# Mutating a nanobody against a Bacillaceae DUF5082 protein

The target was a DUF5082 domain-containing protein from Bacillaceae.

Target sequence: MSNTNVHGLLRWKKELNAEIKRLDKELVDLTKEIDNVRTRYSAAEKAFIQYRNETISQEFVTPLSVQLNELNNKYDALLIVNEQKKTAITSILETVDSIINGYFTN

Starting nanobody, numbered sequentially along the chain: QLQLQESGPGLVKPSETLSLTCTVSGGSVKNKNLYWGWIRQPPGKGLEWIGHIYGGTNTEYNPSLENRVTISVDTSKNQFSLKLSSVTAADTAVYYCARSDTEYNPGDHRGQGTLVTVSS

Folding the sequences together gives this model.
Amino acid sequence: MSNTNVHGLLRWKKELNAEIKRLDKELVDLTKEIDNVRTRYSAAEKAFIQYRNETISQEFVTPLSVQLNELNNKYDALLIVNEQKKTAITSILETVDSIINGYFTN
Amino acid sequence: QLQLQESGPGLVKPSETLSLTCTVSGGSVKNKNLYWGWIRQPPGKGLEWIGHIYGGTNTEYNPSLENRVTISVDTSKNQFSLKLSSVTAADTAVYYCARSDTEYNPGDHRGQGTLVTVSS
């Protein structure tokens, strides 16, 4: 295997590792969105308990609860897809490492 | 769609450990943004929060039970579990597993429940 071929595999390895980081970042970003909505829900729930105003429940607590459920369903779906992609990428990286190691030991 | 199903023995002897498992489908116990918990309802009484696990490792338990309760997660089976040690007749109840989007609203999504009787 030539230096050009090894350079191509090393570059692809970097790209594959960057893709793993991107997939992890998608989950981190969704967690931040969930945390933001959960904080708003918690504040609205506390306000409802203190004032017992049904408008707070109907216009703020309930819609925020629905939004949290939808975001967590999205998170579950994204988690499954991203774990499948990362497993595939990790298998490719293992093969690329074996090829590169074979070049340097011969 | 999310489904929660309790499983475990329906009869437990006094002083033994009550052990229940919740199998989750249509969702993932790996979702660290959720609260995975247990509630119970003794005959003729209201619902009682037992505890939950959040973020995969953070447990909170009802102070009245905390010395006897352990909640754990098995991500490989998509399950979470309750162990309640040293049971008495007072622990006879319908037990529900639950998924909650917040810590303040236990039982947002709960299973059908399973009756556990503590009797000699």
């Amino acid at each position: 295997m030539s230096n050009t071929n090894v350079h191509g595999l090393l570059r692809w390895k970097k790209e594959l590792n960057a893709e793993i980081k991107r997939l992890d970042k998608e989950l981190v970003d969704l967690t931040k969105e969930i945390d933001n909505v959960r904080t708003r829900y918690s504040a609205a729930e506390k306000a409802f308990i203190q004032y017992r105003n049904e408008t707070i429940s109907q216009e703020f607590v309930t819609p925020l609860s629905v939004q949290l459920n939808e975001l967590n369903n999205k998170y579950d779906a994204l988690l499954i897809v991203n774990e499948q992609k990362k497993t595939a990428i990790t298998s490719i990286l293992e093969t690329v490492d074996s090829i590169i190691n074979g070049y340097f030991t011969n | 769609q999310l489904q929660l199903q309790e499983s475990g023995p329906g009869l437990v002897k006094p002083s033994e450990t009550l052990s229940l498992t919740c199998t989750v489908s249509g969702g993932s116990v790996k979702n660290k943004n959720l609260y995975w918990g247990w509630i119970r309802q003794p005959p003729g009484k209201g619902l009682e929060w037992i505890g939950h696990i959040y973020g995969g490792t953070n447990t909170e338990y009802n102070p009245s039970l905390e010395n006897r309760v352990t909640i754990s997660v098995d991500t490989s089976k998509n399950q979470f579990s309750l162990k309640l040690s040293s049971v008495t007749a007072a622990d006879t109840a319908v037990y529900y597993c639950a998924r909650s989007d917040t810590e303040y609203n236990p039982g947002d999504h709960r299973g059908q429940g399973t009756l556990v009787t503590v009797s000699s």

All structures and binding outcomes here were predicted from models of the complex, not measured.

## Candidate 1: L34D and D101Q

In the starting nanobody, the first template, L34 in CDR1 rested against target N72. D101 in CDR3 touched target L68 and shared a backbone hydrogen bond with R38. The binder with L34D and D101Q was predicted to underperform the template badly. It could not be placed reliably on the target. Burying a charge at position 34 may have been costly, but the two mutations could not be judged separately.

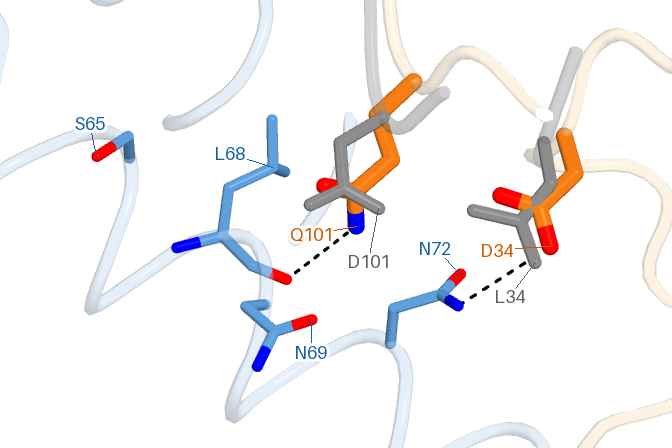
L34D and D101Q near target S65, L68, N69 and N72, with old side chains in gray, new ones in orange and target residues in blue. Dashes in these pictures mark polar contacts in a single prediction; some don't hold up in repeat predictions, and the text doesn't count them.

## Candidate 2: N33Y

Binder N33, in CDR1, lay against target T31 and I34, hydrogen-bonded to T31 and made a backbone hydrogen bond with R38. In the N33Y variant, predicted recognition of the target was far poorer. No convincing complex emerged, perhaps because a bulky ring could not reproduce the small amide's polar fit.

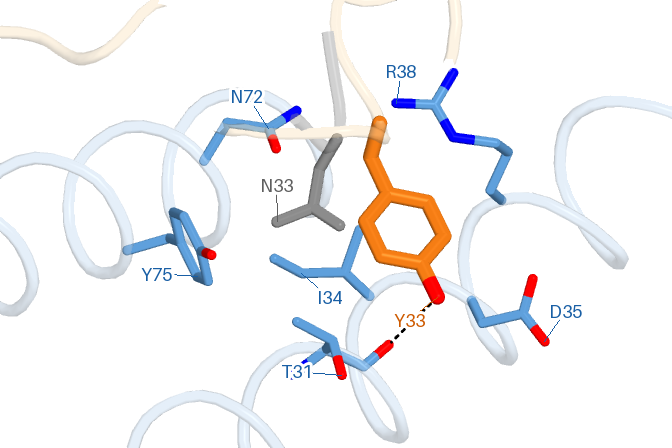
N33Y with target T31, I34, R38 and Y75.

## Candidate 3: N33Q

N33Q lengthened the side chain that bonded to target T31 by a methylene while keeping its amide. The computed effect on binding was strongly unfavorable. The pose was again uncertain, suggesting that the amide's reach mattered as well as its chemistry.

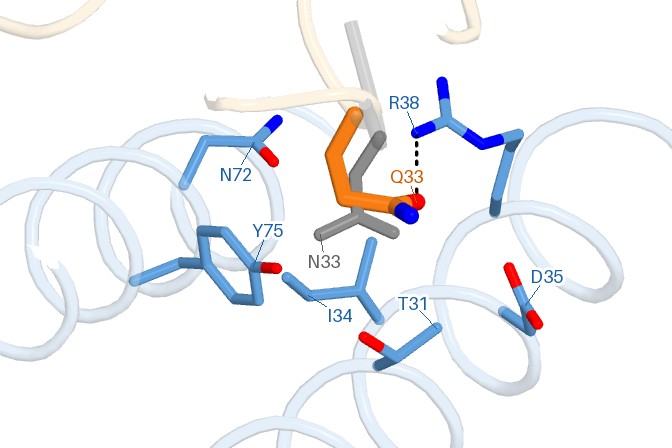
N33Q with target T31, I34, R38 and Y75.

## Candidate 4: L34H and T102D

L34H replaced the leucine against target N72, and T102D replaced a CDR3 threonine that leaned on target Y41. The predicted verdict on the pair was heavily unfavorable. Without a dependable pose, I could only infer that a polar ring at 34, a charge beside Y41, or both had spoiled the packing.

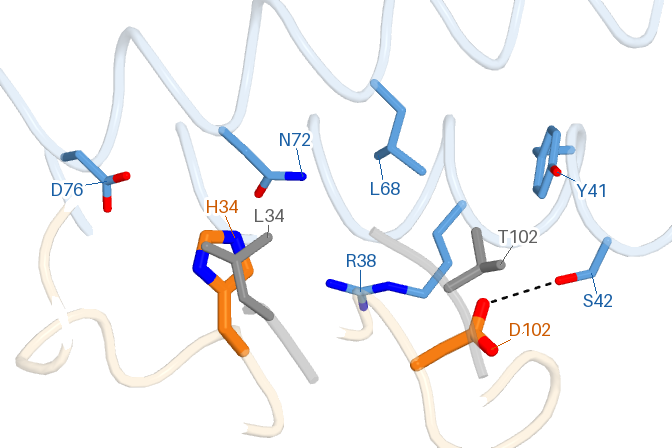
L34H and T102D with target R38, Y41, L68 and N72.

## Candidate 5: H109A

H109A removed a CDR3 imidazole that hydrogen-bonded to target N69. In terms of predicted binding, it was neither a gain nor a loss, and the template stayed. The alanine made no lasting contact, while binder Y35 came to rest on target R38. Either the hydrogen bond was worth little or the new packing offset its loss.

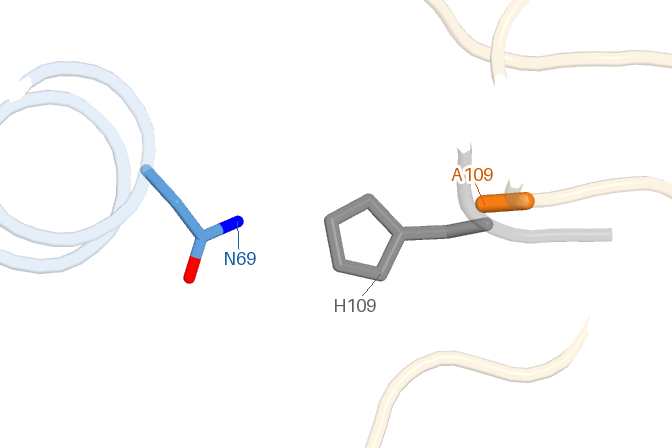
H109A with target N69.

## Candidate 6: S28L and N105L

Binder S28, in CDR1, only grazed target D76 and L79, while N105 in CDR3 hydrogen-bonded to target Y41. With S28L and N105L, affinity was estimated to be far higher than the template's, and this candidate became the new template.

L28 settled onto target D76, L79 and I80, and binder K30 picked up packing on L79. L105 had no stable partner, and the bond from binder H109 to target N69 disappeared. Covering a hydrophobic patch on the target helix with L28 seemed the likeliest source of the gain, though neither mutation was tried alone.

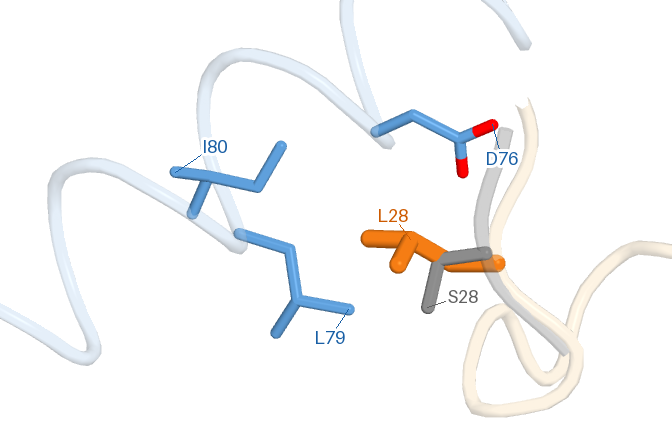
S28L with target D76, L79 and I80.

## Candidate 7: L34N

L34N exchanged the leucine on target N72 for a polar residue of similar size. This binder was predicted to fall far short of the template, and its placement was unreliable. With position 34 now changed alone, the result suggested that leucine's nonpolar surface was needed, either against the target or to support CDR1.

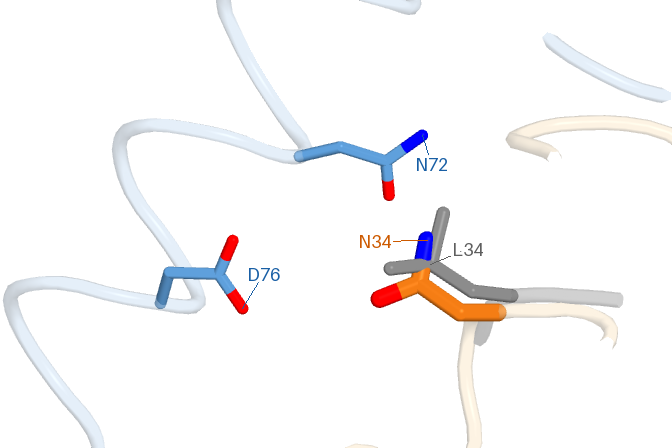
L34N with target N72 and D76.

## Candidate 8: T102S

In this template, binder T102 lay against target R38 and Y41. In the T102S variant, predicted recognition was essentially intact, and the mutation was not carried forward. Serine kept both contacts, so the methyl group appeared dispensable. Elsewhere, binder L28 gained a backbone hydrogen bond with target D76, while binder D101 lost a hydrogen bond to N72 and binder Y104 left Y41.

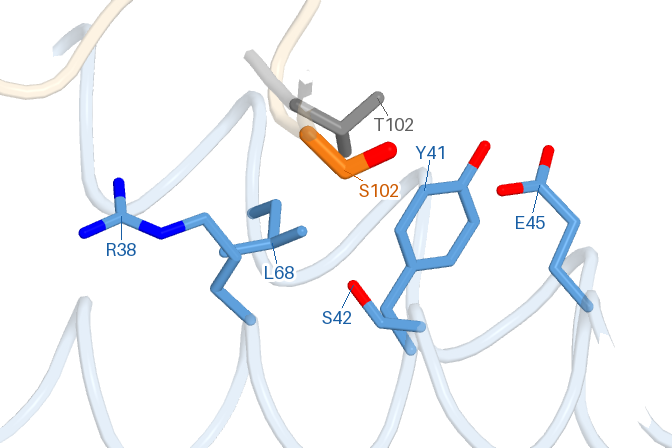
T102S with target R38, Y41 and S42.

## Candidate 9: K32I

K32I replaced a CDR1 lysine that just brushed target Y75. Its computed effect on binding was favorable, and it joined the template. The isoleucine only skimmed target T31 and Y75, so the contacts did not explain the gain. A beta-branched residue may have steadied the loop between binder N31 and N33.

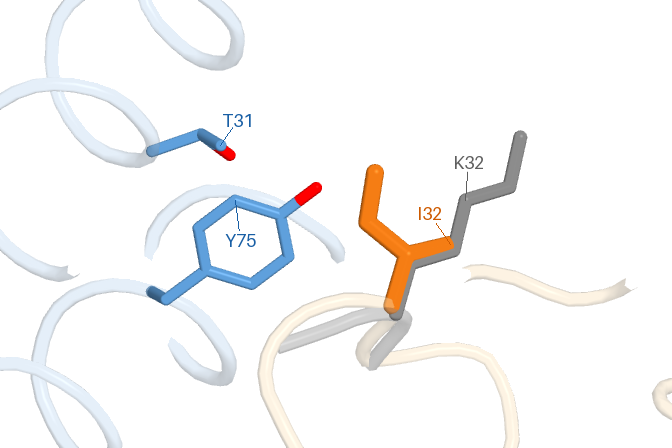
K32I with target T31 and Y75.

## Candidate 10: D101E

D101E extended the acidic side chain that rested on target L68. The predicted binding verdict was neutral, and the template kept aspartate. Glutamate still touched L68 and also reached target N69, packing and hydrogen-bonding there. The cost of desolvating and ordering a longer charged chain may have cancelled that benefit.

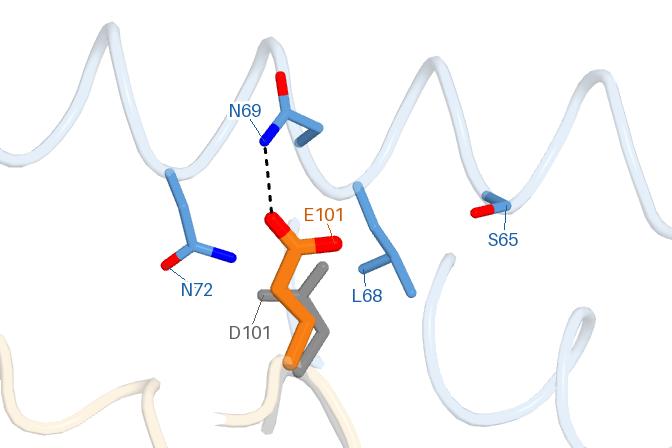
D101E with target S65, L68, N69 and N72.

## Candidate 11: N33G and D101N

N33G deleted the side chain that met target T31 and I34, and D101N neutralized the one on target L68. For predicted binding, the pair was a long step backward from the template. The model gave no trustworthy pose. Losing the T31 bond and loosening CDR1 would fit the earlier results at 33, but D101N could also have contributed.

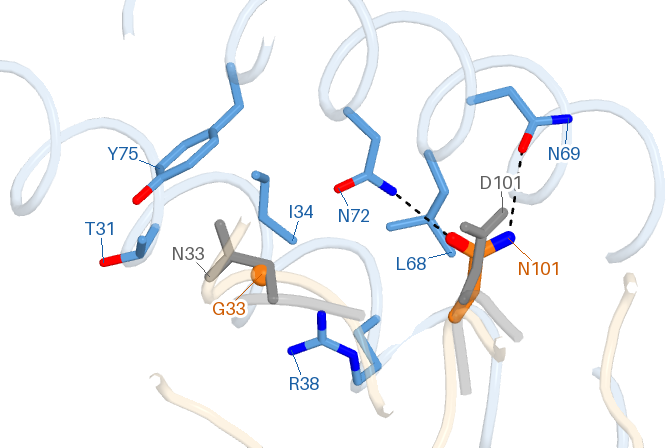
N33G and D101N with target T31, I34, R38 and L68.

## Candidate 12: K30I and Y104N

Binder K30 lay across target L79 and formed a salt bridge with E83, whereas Y104 in CDR3 by now had no persistent contact. With K30I and Y104N, affinity was estimated to be much lower than the template's. No pose was well defined. Isoleucine could not supply the salt bridge, which offered one explanation, although Y104 might have helped to shape CDR3.

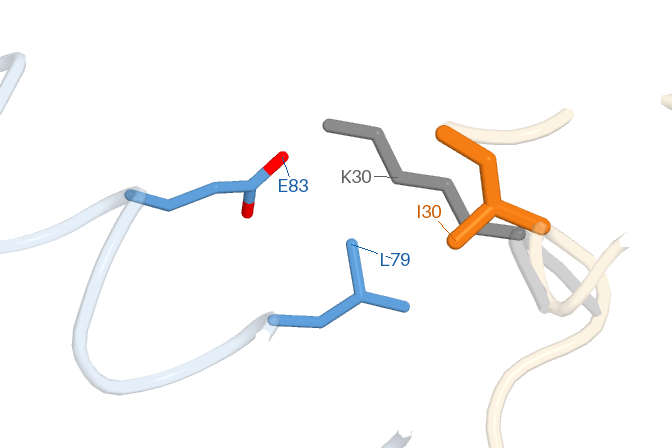
K30I, overlaid on the template's pose, with target L79 and E83.

## Candidate 13: L28K

L28K put a charge in place of the leucine covering target D76, L79 and I80. The resulting binder was predicted to trail the template by a wide margin. Lysine still reached D76 and I80 but not L79, the nanobody shifted, and binder Y54 came off target R38. Despite the nearby aspartate, this patch seemed to prefer a hydrophobic partner.

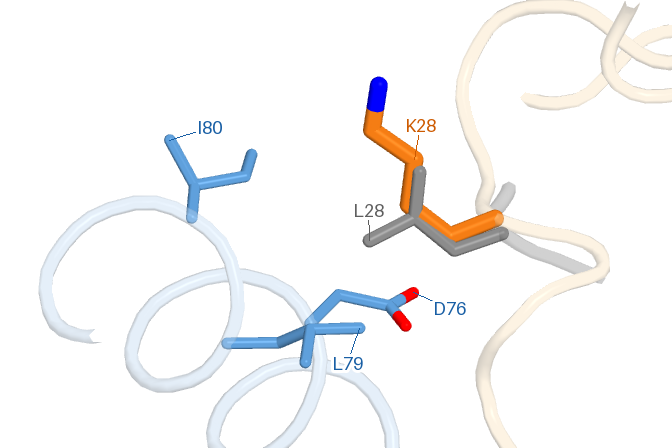
L28K with target D76, L79 and I80.

## Candidate 14: N33T

N33T substituted a short, branched alcohol for the amide bonded to target T31. In this variant, modelled recognition was much poorer. Threonine kept the packing on T31 and I34 and the backbone bond with R38, and added contact with target Y75 and a hydrogen bond to N72. However, the T31 hydrogen bond was gone, binder N31 lost its own bond to N72, and binder Y54 left R38. The new contacts apparently could not replace the original polar network.

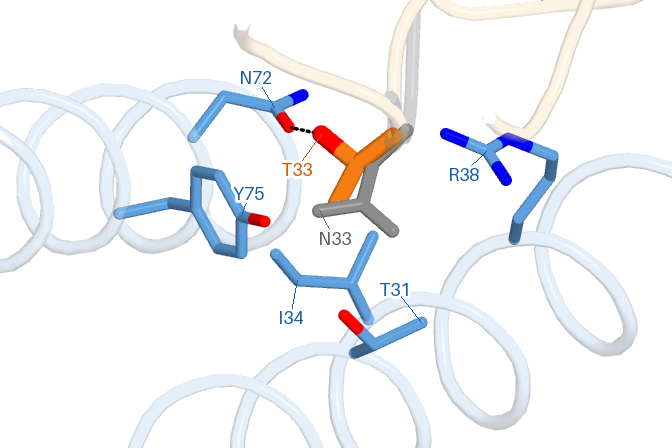
N33T with target T31, I34, R38, N72 and Y75.

## Candidate 15: N33M

N33M placed a flexible, nonpolar chain where asparagine met target T31 and I34. Its predicted effect on binding was sharply unfavorable. Methionine lay against T31, I34 and Y75 and retained the backbone bond with R38, but made no hydrogen bond to T31. Binder Y54 again lost R38. Packing alone seemed insufficient at this position.

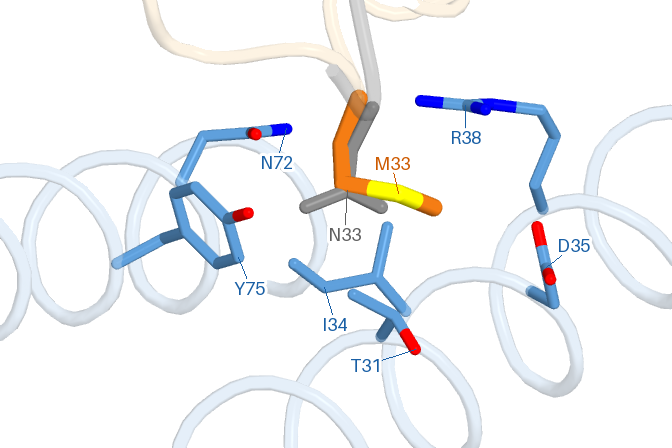
N33M with target T31, I34, R38 and Y75.

## Candidate 16: N33Y

N33Y came up again, removing the amide at target T31 from a template that now carried L28, I32 and L105. The computed verdict was strongly unfavorable, once more without a credible pose. The intervening mutations had apparently not relaxed the need for asparagine.

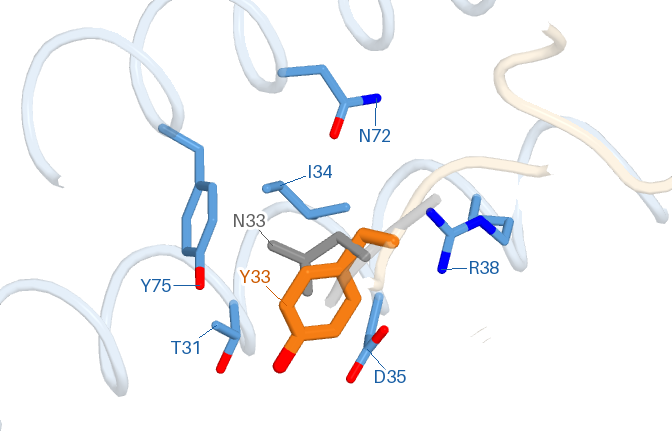
N33Y with target T31, I34, D35 and R38.

## Candidate 17: D101F

D101F swapped the carboxylate on target L68 for an aromatic ring. In terms of predicted binding, it was an improvement, and it became the template. F101 packed against target Y41, S65, L68 and N69 and made a backbone hydrogen bond with R38. The ring probably filled this partly hydrophobic surface without the desolvation cost of aspartate or glutamate.

Binder R99 also gained a hydrogen bond to target N69, and binder L28 a backbone bond with D76. L28 lost its packing on L79, as did binder Y54 on R38, so those losses alone were unlikely to explain the earlier setbacks.

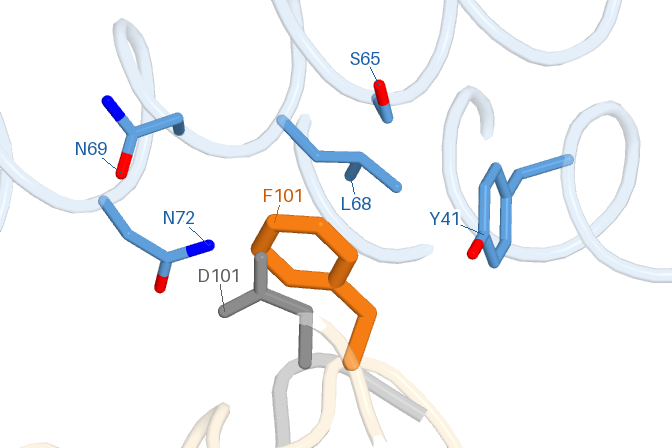
D101F with target Y41, S65, L68 and N69.

## Candidate 18: N31M

Binder N31, in CDR1, hydrogen-bonded to target N72 and D76 and leaned on Y75. The N31M variant's affinity was estimated to be far below the template's. It had no reliable placement, plausibly because methionine could not bridge those polar side chains on successive helical turns.

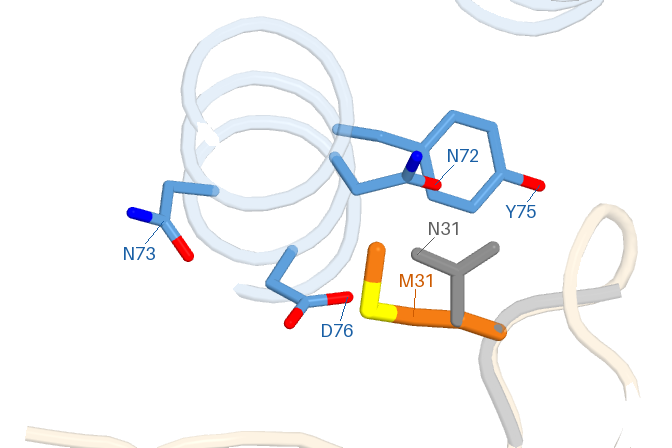
N31M, overlaid on the template's pose, with target N72, Y75 and D76.

## What this target wanted from a binder

The best design was candidate 17, carrying S28L, K32I, D101F and N105L. It was predicted to bind far better than the starting nanobody, with a confidently modelled interface.

Final sequence: QLQLQESGPGLVKPSETLSLTCTVSGGLVKNINLYWGWIRQPPGKGLEWIGHIYGGTNTEYNPSLENRVTISVDTSKNQFSLKLSSVTAADTAVYYCARSFTEYLPGDHRGQGTLVTVSS

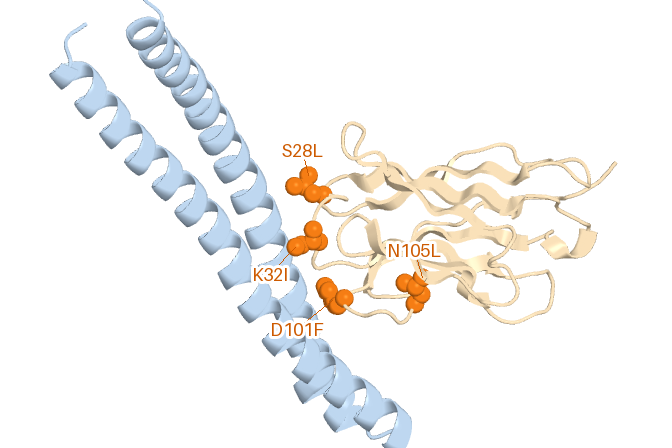
The final complex, with the target in pale blue, the binder in pale orange and side chains that differ from the start as orange spheres.

The predictions favored a precise polar center in CDR1, with binder N31 bridging target N72 and D76, and binder N33 bonding to T31. Around it they favored leucine at 34 against target N72, leucine at 28 against D76 and I80, and isoleucine over lysine at 32, despite its slight contact. Binder K30, on target L79 and E83, looked worth keeping, though it was never changed alone.

In CDR3, they favored an aromatic ring at 101 against target Y41 and L68, with binder R99 bonding to N69. Threonine and serine served about equally at 102, H109 was dispensable, and the contribution of L105 remained unresolved.

The changes to avoid, on these predictions, were replacing N31 or N33, putting a polar residue at 34, and putting lysine at 28. Extra contacts did not compensate when the hydrogen bonds of the CDR1 asparagines were disturbed.